# Mutations in a minibinder against an Omnitrophica four helix bundle protein

The binder covered a mostly helical surface where the two ends of the target chain lie together, a patch of nonpolar side chains bordered by arginines and lysines. The target was a four helix bundle protein from an Omnitrophica bacterium, and the binder was a 90-residue minibinder that met it with helices 2 and 3.

Target sequence: MLEDEPRYRRLVVWKKAHKNALILIALIKDCSSRYGRIIDQCLGCVTSVGANIAEGNESAAPKQKESYFQIALNSAYELDNWLQVLKDTEIIPDKEKISIIEKENIEVIKILCKIVKSLRF

Starting binder: SEEEEIEEKVEEIIEEAKEEIKGLLSEKEQEKIIEMLKNVKGADAEEAKIIFDELIEVNKSSFKYISVKGKKKVAKALKKAIKKIIKVLQ

Here is the predicted structure of the unmutated complex.
Amino acid sequence: MLEDEPRYRRLVVWKKAHKNALILIALIKDCSSRYGRIIDQCLGCVTSVGANIAEGNESAAPKQKESYFQIALNSAYELDNWLQVLKDTEIIPDKEKISIIEKENIEVIKILCKIVKSLRF
Amino acid sequence: SEEEEIEEKVEEIIEEAKEEIKGLLSEKEQEKIIEMLKNVKGADAEEAKIIFDELIEVNKSSFKYISVKGKKKVAKALKKAIKKIIKVLQ
């Protein structure tokens, strides 16, 4: 293990966002191409959460750090919207895994809200 | 009520921490630490631990330079306050 490994990997909120992205990616690989636009939106927001957490945590400037964590939070809210769409349709039949992502994403939202609040002081 | 009693104990711990860091940080930096300690309102002990660890990691680079001795005193006071709060929430 490198002692200089990026510190964003230590964040519980990043680990949860990363795991959610991996679960959703696995779920969509068998989806019909006719739902491609919806699936692209889901992939965009679910991967955006972790990406912006990583950029935010490693940013030196406080205003830039806050901006990235705010984007991550916005992406997590967008993900919640798409998860409700997936729950209420037959696009992804595995509703249990959708629910797992949803519950973890609620925790991600809670943590990100507190992070953004702390960065405004 | 039991919830009110817990909140009073947490507030006492926060006030103690505020006194311990007085003069070691700018007023703005002190407010940030105090707000971070308050951020666990409504959390149980496990949630509070996660939140504190995350907030410390994310905000690590935001503090202005003080002497190395001052940084150690602030870190010690913060660690002590967090430990006490988690214990109260258990």
């Amino acid at each position: 293990m490198l002692e200089d490994e990026p510190r964003y990997r230590r964040l519980v909120v990043w680990k949860k966002a990363h795991k959610n992205a991996l679960i959703l990616i696995a779920l969509i690989k068998d989806c019909s191409s006719r739902y491609g636009r919806i699936i692209d939106q889901c992939l965009g927001c679910v991967t955006s959460v972790g990406a912006n957490i990583a950029e935010g945590n490693e940013s030196a400037a406080p205003k830039q750090k806050e901006s990235y964590f705010q984007i991550a939070l916005n992406s997590a809210y967008e993900l919640d919207n798409w998860l409700q769409v997936l729950k209420d349709t037959e696009i992804i039949p595995d509703k249990e895994k959708i629910s797992i992502i949803e519950k973890e994403n609620i925790e991600v939202i809670k943590i990100l809200c507190k992070i953004v609040k702390s960065l405004r002081f | 009520s039991e919830e009110e009693e817990i909140e009073e104990k947490v507030e006492e711990i926060i006030e103690e921490a505020k006194e311990e860091i007085k003069g070691l940080l700018s007023e703005k930096e002190q407010e940030k630490i105090i707000e971070m300690l308050k951020n666990v309102k409504g959390a149980d002990a496990e949630e509070a631990k996660i939140i504190f660890d995350e907030l410390i990691e994310v905000n690590k680079s935001s503090f202005k330079y003080i002497s190395v001795k001052g940084k150690k005193k602030v870190a010690k006071a913060l660690k002590k306050a967090i430990k006490k709060i988690i214990k109260v929430l258990q």

All structures and effects described here were predicted by a structural model, and none was verified by experiment. Each design was built from, and compared with, the reference, meaning the best binder so far. Mutations were always in the binder.

## Ile50 to Ala and Glu57 to Ala

In helix 3, Ile50 rested against target Val12, while Glu57 lay against target Leu11 and formed a salt bridge with target Arg7. After both became alanine, the binder showed a predicted loss in affinity relative to the reference.

Ala50 had no lasting contact, and Ala57 only grazed target Leu11 and Asn57. Methyl groups were probably too short to replace the packing, and could not pair with the arginine. The starting binder remained the reference.

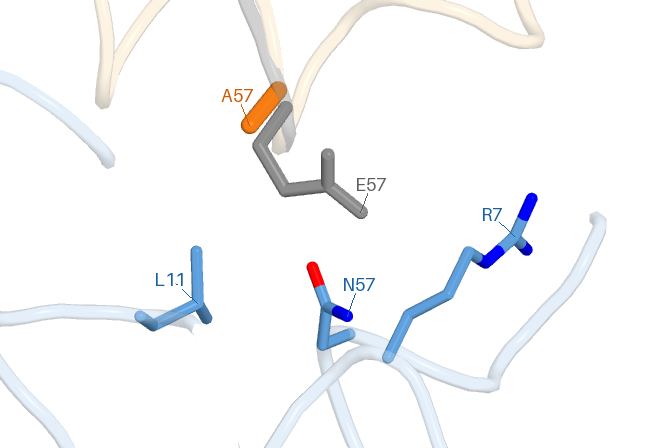
Glu57 to Ala, with the old side chain in gray, the new one in orange, and target Arg7, Leu11 and Asn57 in blue. In every panel, a dashed line is a polar contact in that particular model; the description keeps to bonds found in a majority of the models.

## Glu54 to Thr and Glu57 to Lys

Glu54, one turn from Glu57 and its salt bridge, touched target Leu11, Val12 and Ile111 and hydrogen-bonded to the backbone of target Val12 and Val13. When threonine and lysine were introduced, the modelled complex was far weaker.

The binder could not be placed reliably. Threonine may have fallen short of the target backbone, and lysine would have faced a like charge in target Arg7.

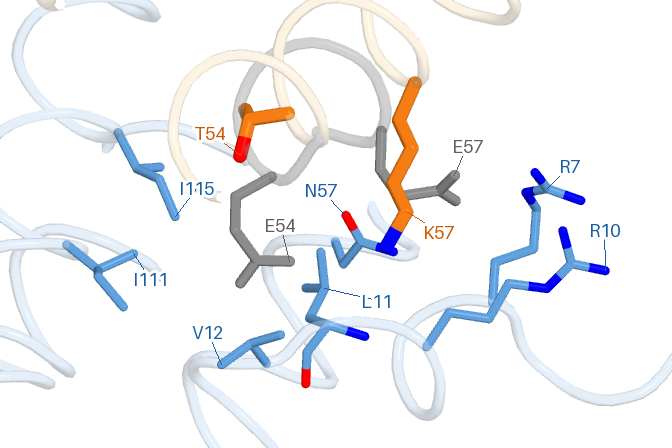
Glu54 to Thr and Glu57 to Lys, overlaid on the reference pose near target Arg7, Leu11 and Val12.

## Lys28 to Val and Glu54 to Asn

Lys28 in helix 2 only brushed target Phe121, whereas Glu54 bonded to the target backbone. The computed verdict on valine and asparagine here was a large loss.

Val28 made no stable contact. Asn54 kept both backbone bonds and touched target Val13 and Ile111, but no longer packed against Leu11 or Val12. Elsewhere, binder Glu47 gained a salt bridge to target Lys110, binder Ile50 reached target Ile111, and binder Val58 lost its backbone bond to target Lys65. If position 54 was responsible, hydrogen bonding alone was not enough, and glutamate's length or charge also mattered.

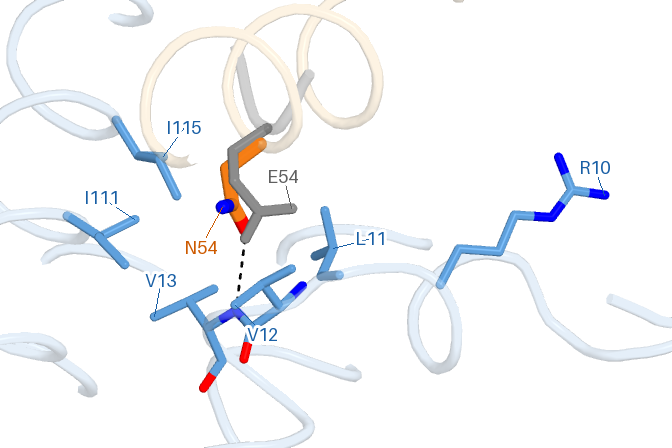
Glu54 to Asn beside target Leu11, Val12, Val13 and Ile111.

## Asn39 to Arg and Asn59 to Thr

Asn39 in helix 2 leaned on target Lys114 and bonded to it through its own backbone. Asn59 in helix 3 hydrogen-bonded to target Ser118. Putting arginine and threonine in their places was expected to make binding far weaker.

No dependable bound arrangement emerged. Arginine may have been repelled by target Lys114 and Lys117, and threonine may not have reached the serine.

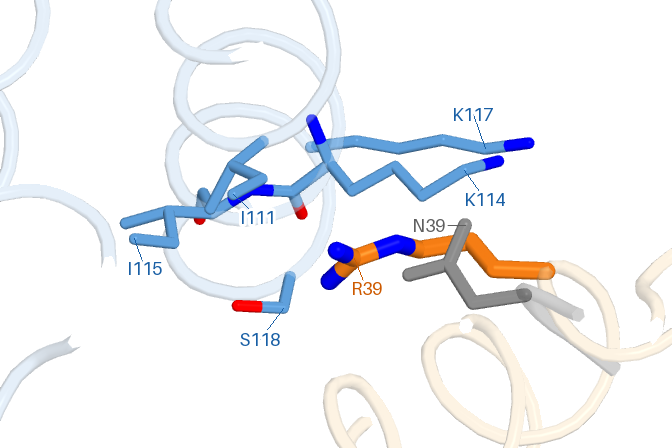
Asn39 to Arg, overlaid on the reference pose near target Lys114, Lys117 and Ser118.

## Glu35 to His and Ala45 to Ser

Glu35 in helix 2 formed a salt bridge with target Lys117 and touched target Phe121, while Ala45 in helix 3 had no regular partner on the target. The prediction marked this pair of mutations as affinity-enhancing, and the design became the reference.

His35 lay against both target residues, and Ser45 stayed out of contact. An imidazole ring may have suited the phenyl ring and the lysine's carbon chain well enough to outweigh the lost salt bridge, although neither mutation was tried alone.

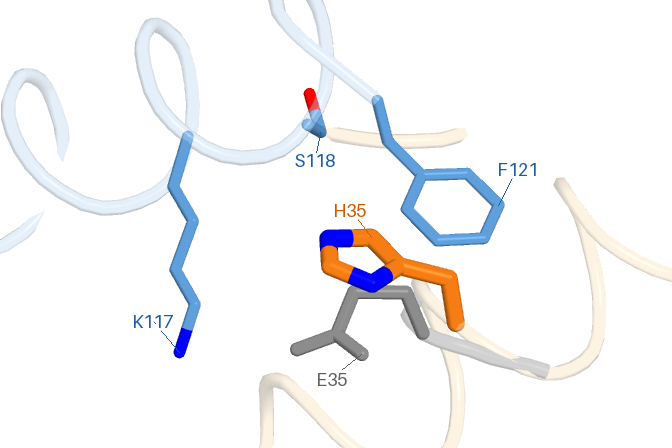
Glu35 to His beside target Lys117, Ser118 and Phe121.

## Glu54 to Tyr and Leu55 to Met

Glu54 held the backbone of target Val12 and Val13, and its neighbor Leu55 sat against target Lys114 and Ile115. After the change to tyrosine and methionine, predicted affinity fell far below that of the reference.

The binder's position became uncertain. A bulky phenol probably could not fit where the carboxylate had bonded, and flexible methionine may have packed less firmly than leucine.

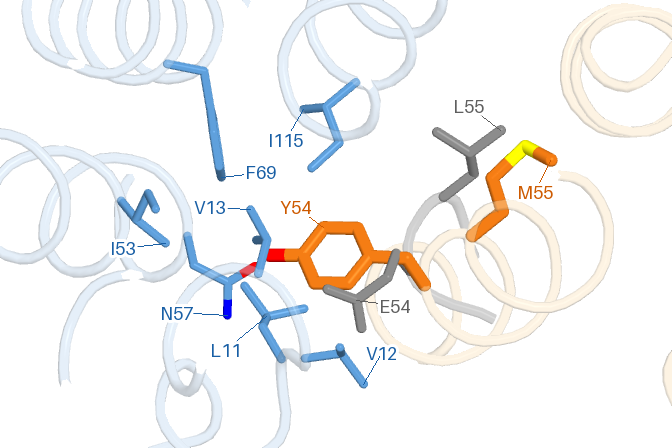
Glu54 to Tyr and Leu55 to Met, overlaid on the reference pose near target Val12, Val13 and Ile115.

## Glu54 to Leu and Asn59 to Arg

Both original residues supplied hydrogen bonds, Glu54 to the target backbone and Asn59 to target Ser118. With leucine and arginine introduced, the complex was predicted to be much weaker.

The model gave no trustworthy placement. Leucine's side chain cannot hydrogen-bond, and arginine was perhaps too long for the space beside the serine.

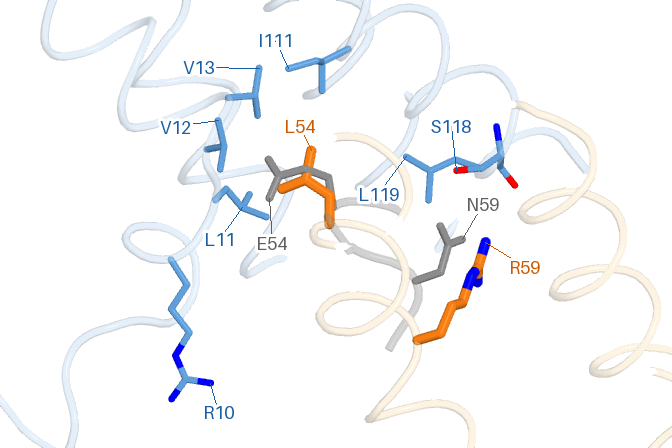
Glu54 to Leu and Asn59 to Arg, overlaid on the reference pose near target Val12, Val13 and Ser118.

## His35 to Glu and Lys87 to Glu

His35 rested on target Lys117 and Phe121, while Lys87 in helix 4 had no persistent target contact. For glutamate at both positions, the computed verdict was a loss.

Neither glutamate held on to the target, so the original salt bridge at position 35 did not return. Losing the ring's packing was a plausible cause, and the reference kept His35.

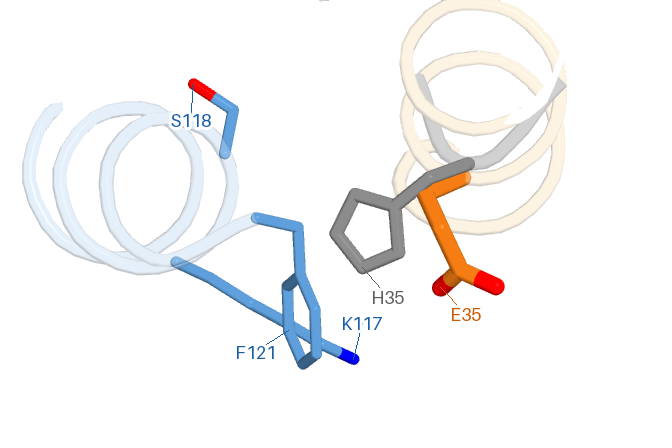
His35 to Glu beside target Lys117, Ser118 and Phe121.

## Glu47 to Arg and Val58 to Ala

In helix 3, Glu47 sat near the like charge of target Glu107. Val58 nestled among target Leu11, Phe69, Ile115 and Leu119, with its backbone bonded to target Lys65. Adding the two mutations was expected to weaken binding greatly.

The new contacts could not be established. Arginine might have relieved the repulsion, but alanine would probably have left the nonpolar pocket underfilled. The two effects were not separated.

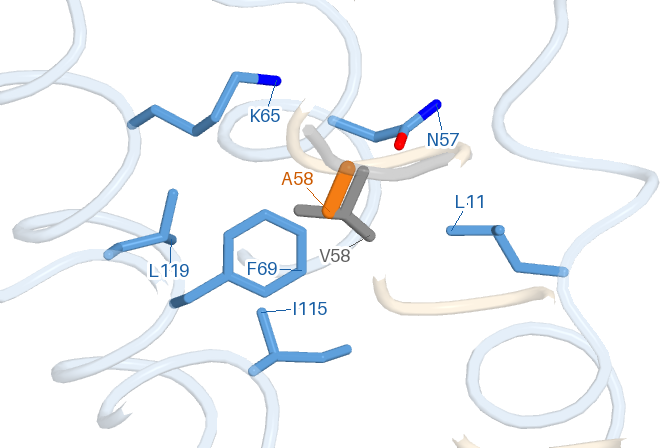
Val58 to Ala among target Leu11, Phe69, Ile115 and Leu119.

## Glu54 to Ile and Glu57 to Arg

Glu54 bonded to the backbone of target Val12 and Val13, and Glu57 paired with target Arg7. Their replacement by isoleucine and arginine was predicted to be strongly affinity-reducing.

The binder found no convincing position. Isoleucine presumably left the target backbone without its bonding partner, while arginine would have turned an attraction into a repulsion.

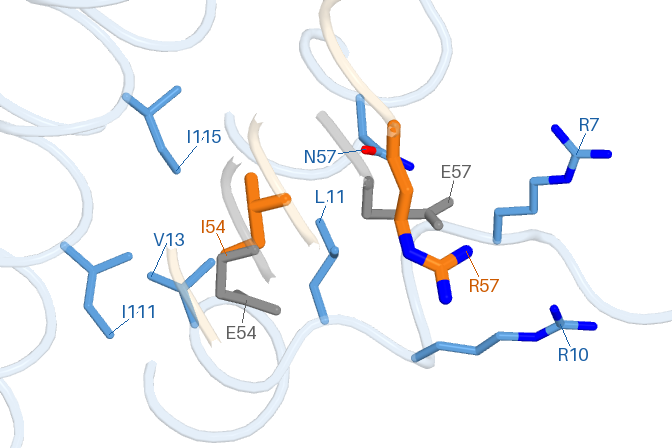
Glu54 to Ile and Glu57 to Arg, overlaid on the reference pose near target Arg7, Leu11 and Val13.

## Asn39 to Leu and Ala43 to Ser

In the reference, Asn39 touched target Lys114 and shared hydrogen bonds with it involving each residue's backbone. Ala43, in a loop, had no settled contact. After these mutations, the binder showed a predicted gain in affinity and became the new reference.

Leu39 kept the bond from its own backbone to target Lys114 and packed against target Lys117 and Ser118, while Ser43 just grazed Lys114. Binder His35 traded its packing on target Lys117 for a bond to that residue's backbone, and binder Val58 lost its bond to target Lys65. Leucine may have helped by covering the nonpolar stem of Lys117, though the serine could have contributed.

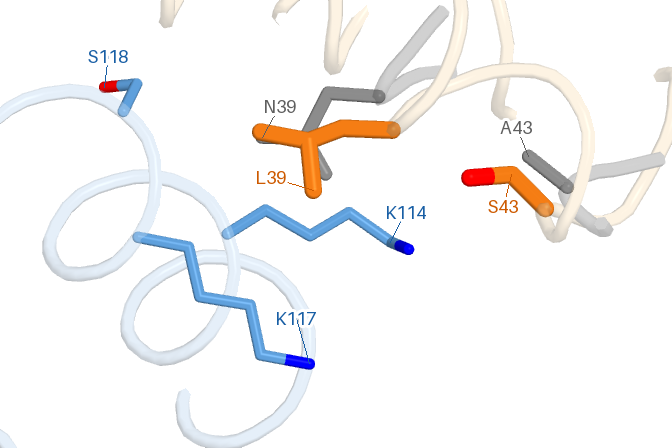
Asn39 to Leu and Ala43 to Ser beside target Lys114, Lys117 and Ser118.

## Glu3 to Lys and Glu29 to Ser

Neither Glu3 in helix 1 nor Glu29 in helix 2 made lasting contact with the target. When lysine and serine were introduced, the modelled complex was tighter, and both were carried into the reference.

The new residues also stayed off the interface, so the contacts did not explain the gain.

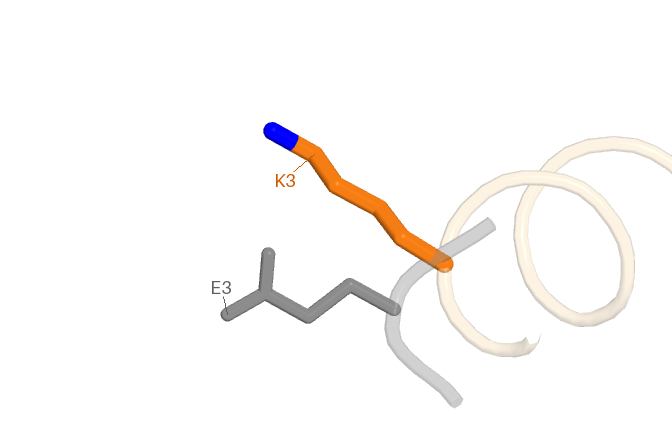
Glu3 to Lys, with no target residue close enough to draw.

## Lys64 to Glu and Ile82 to Gln

Lys64 in a loop and Ile82 in helix 4 both lacked a stable partner on the target. The computed verdict on mutating them was neutral, and the reference stood.

Glu64 and Gln82 gained no contacts, which probably accounted for the tolerance.

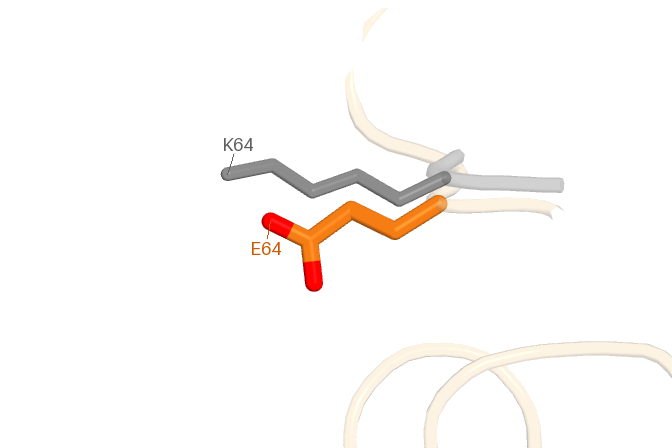
Lys64 to Glu, with no target residue in drawing range.

## Gln30 to Leu and Lys87 to Glu

Gln30 in helix 2, like Lys87, did not engage the target. Adding leucine and glutamate was expected to leave binding about the same, and neither was kept.

Both remained out of contact, although binder Lys60 now touched target Arg7. Since Glu87 was tolerated here, its earlier loss alongside His35 to Glu more likely arose at position 35.

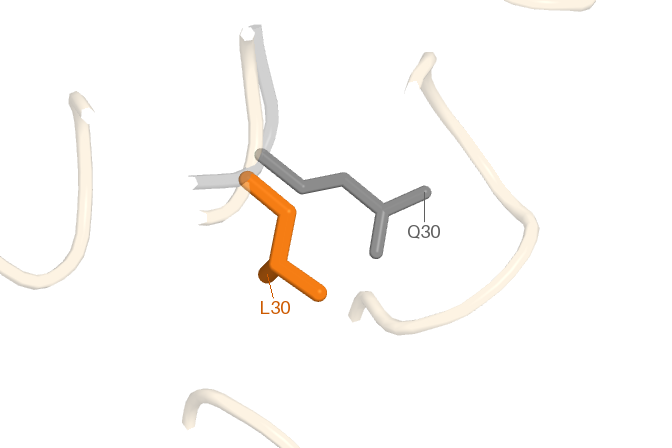
Gln30 to Leu, with no target residue near enough to show.

## Gln30 to Leu and Ile66 to Leu

Gln30 and the loop residue Ile66 both lay outside the interface. Leucine at the two positions was predicted to be affinity-neutral, leaving the reference unchanged.

Neither leucine took up a target contact, so the binding surface was presumably little affected.

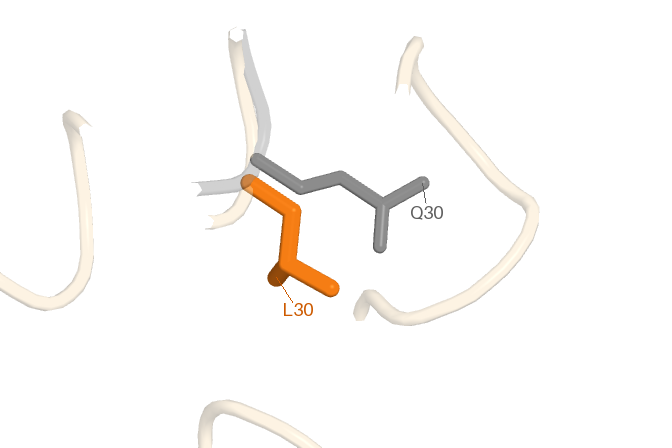
Gln30 to Leu in this design, again with no target residue close enough to appear.

## Lys38 to Glu and Ile82 to Gln

Neither Lys38 in helix 2 nor Ile82 in helix 4 touched the target consistently. After both mutations, the binder showed a large predicted loss in affinity relative to the reference.

It could no longer be placed with confidence, which the earlier contacts did not explain. Gln82 had been tolerated alongside Glu64, so Glu38 or this particular combination was the likelier cause.

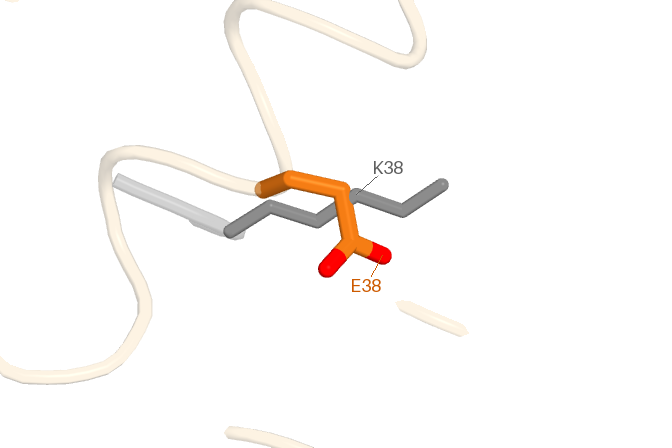
Lys38 to Glu, with no target residue within drawing distance.

## The final binder and what the target wants

The best design overall carried Glu3 to Lys, Glu29 to Ser, Glu35 to His, Asn39 to Leu, Ala43 to Ser and Ala45 to Ser. Its predicted binding was far better than that of the starting binder, and its interface was modelled with confidence.

Final binder: SEKEEIEEKVEEIIEEAKEEIKGLLSEKSQEKIIHMLKLVKGSDSEEAKIIFDELIEVNKSSFKYISVKGKKKVAKALKKAIKKIIKVLQ

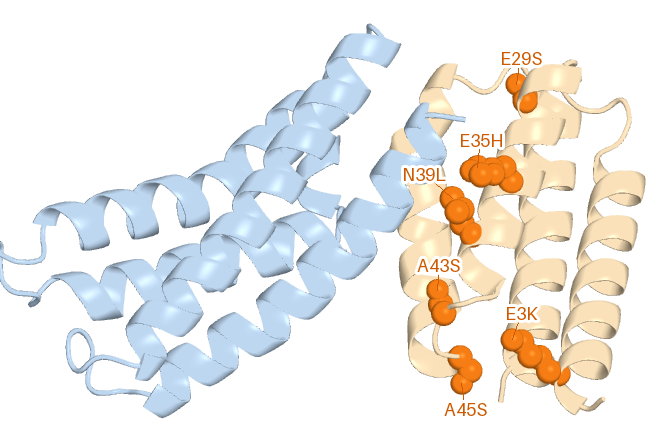
The whole final complex, with the target in pale blue, the binder in pale orange and the side chains that differ from the start as orange spheres.

The predictions favored keeping the contact face of binder helix 3 intact. That meant glutamate at 54 for the backbone of target Val12 and Val13, an acid at 57 for target Arg7, valine at 58 for the nonpolar pocket, and asparagine at 59 for target Ser118, supported by aliphatic side chains at 50, 51 and 55. On helix 2, they favored designs with histidine at 35 against target Phe121 and leucine at 39 against target Lys117 and Ser118.

They disfavored every design that replaced binder Glu54, as well as those with a positive charge at 39, 57 or 59, alanine at 50, 57 or 58, arginine at 47, or glutamate at 38. Because mutations always came in pairs, each single-position preference remains an inference. Positions without target contacts also deserve checking, since mutations there raised predicted affinity, lowered it or left it alone.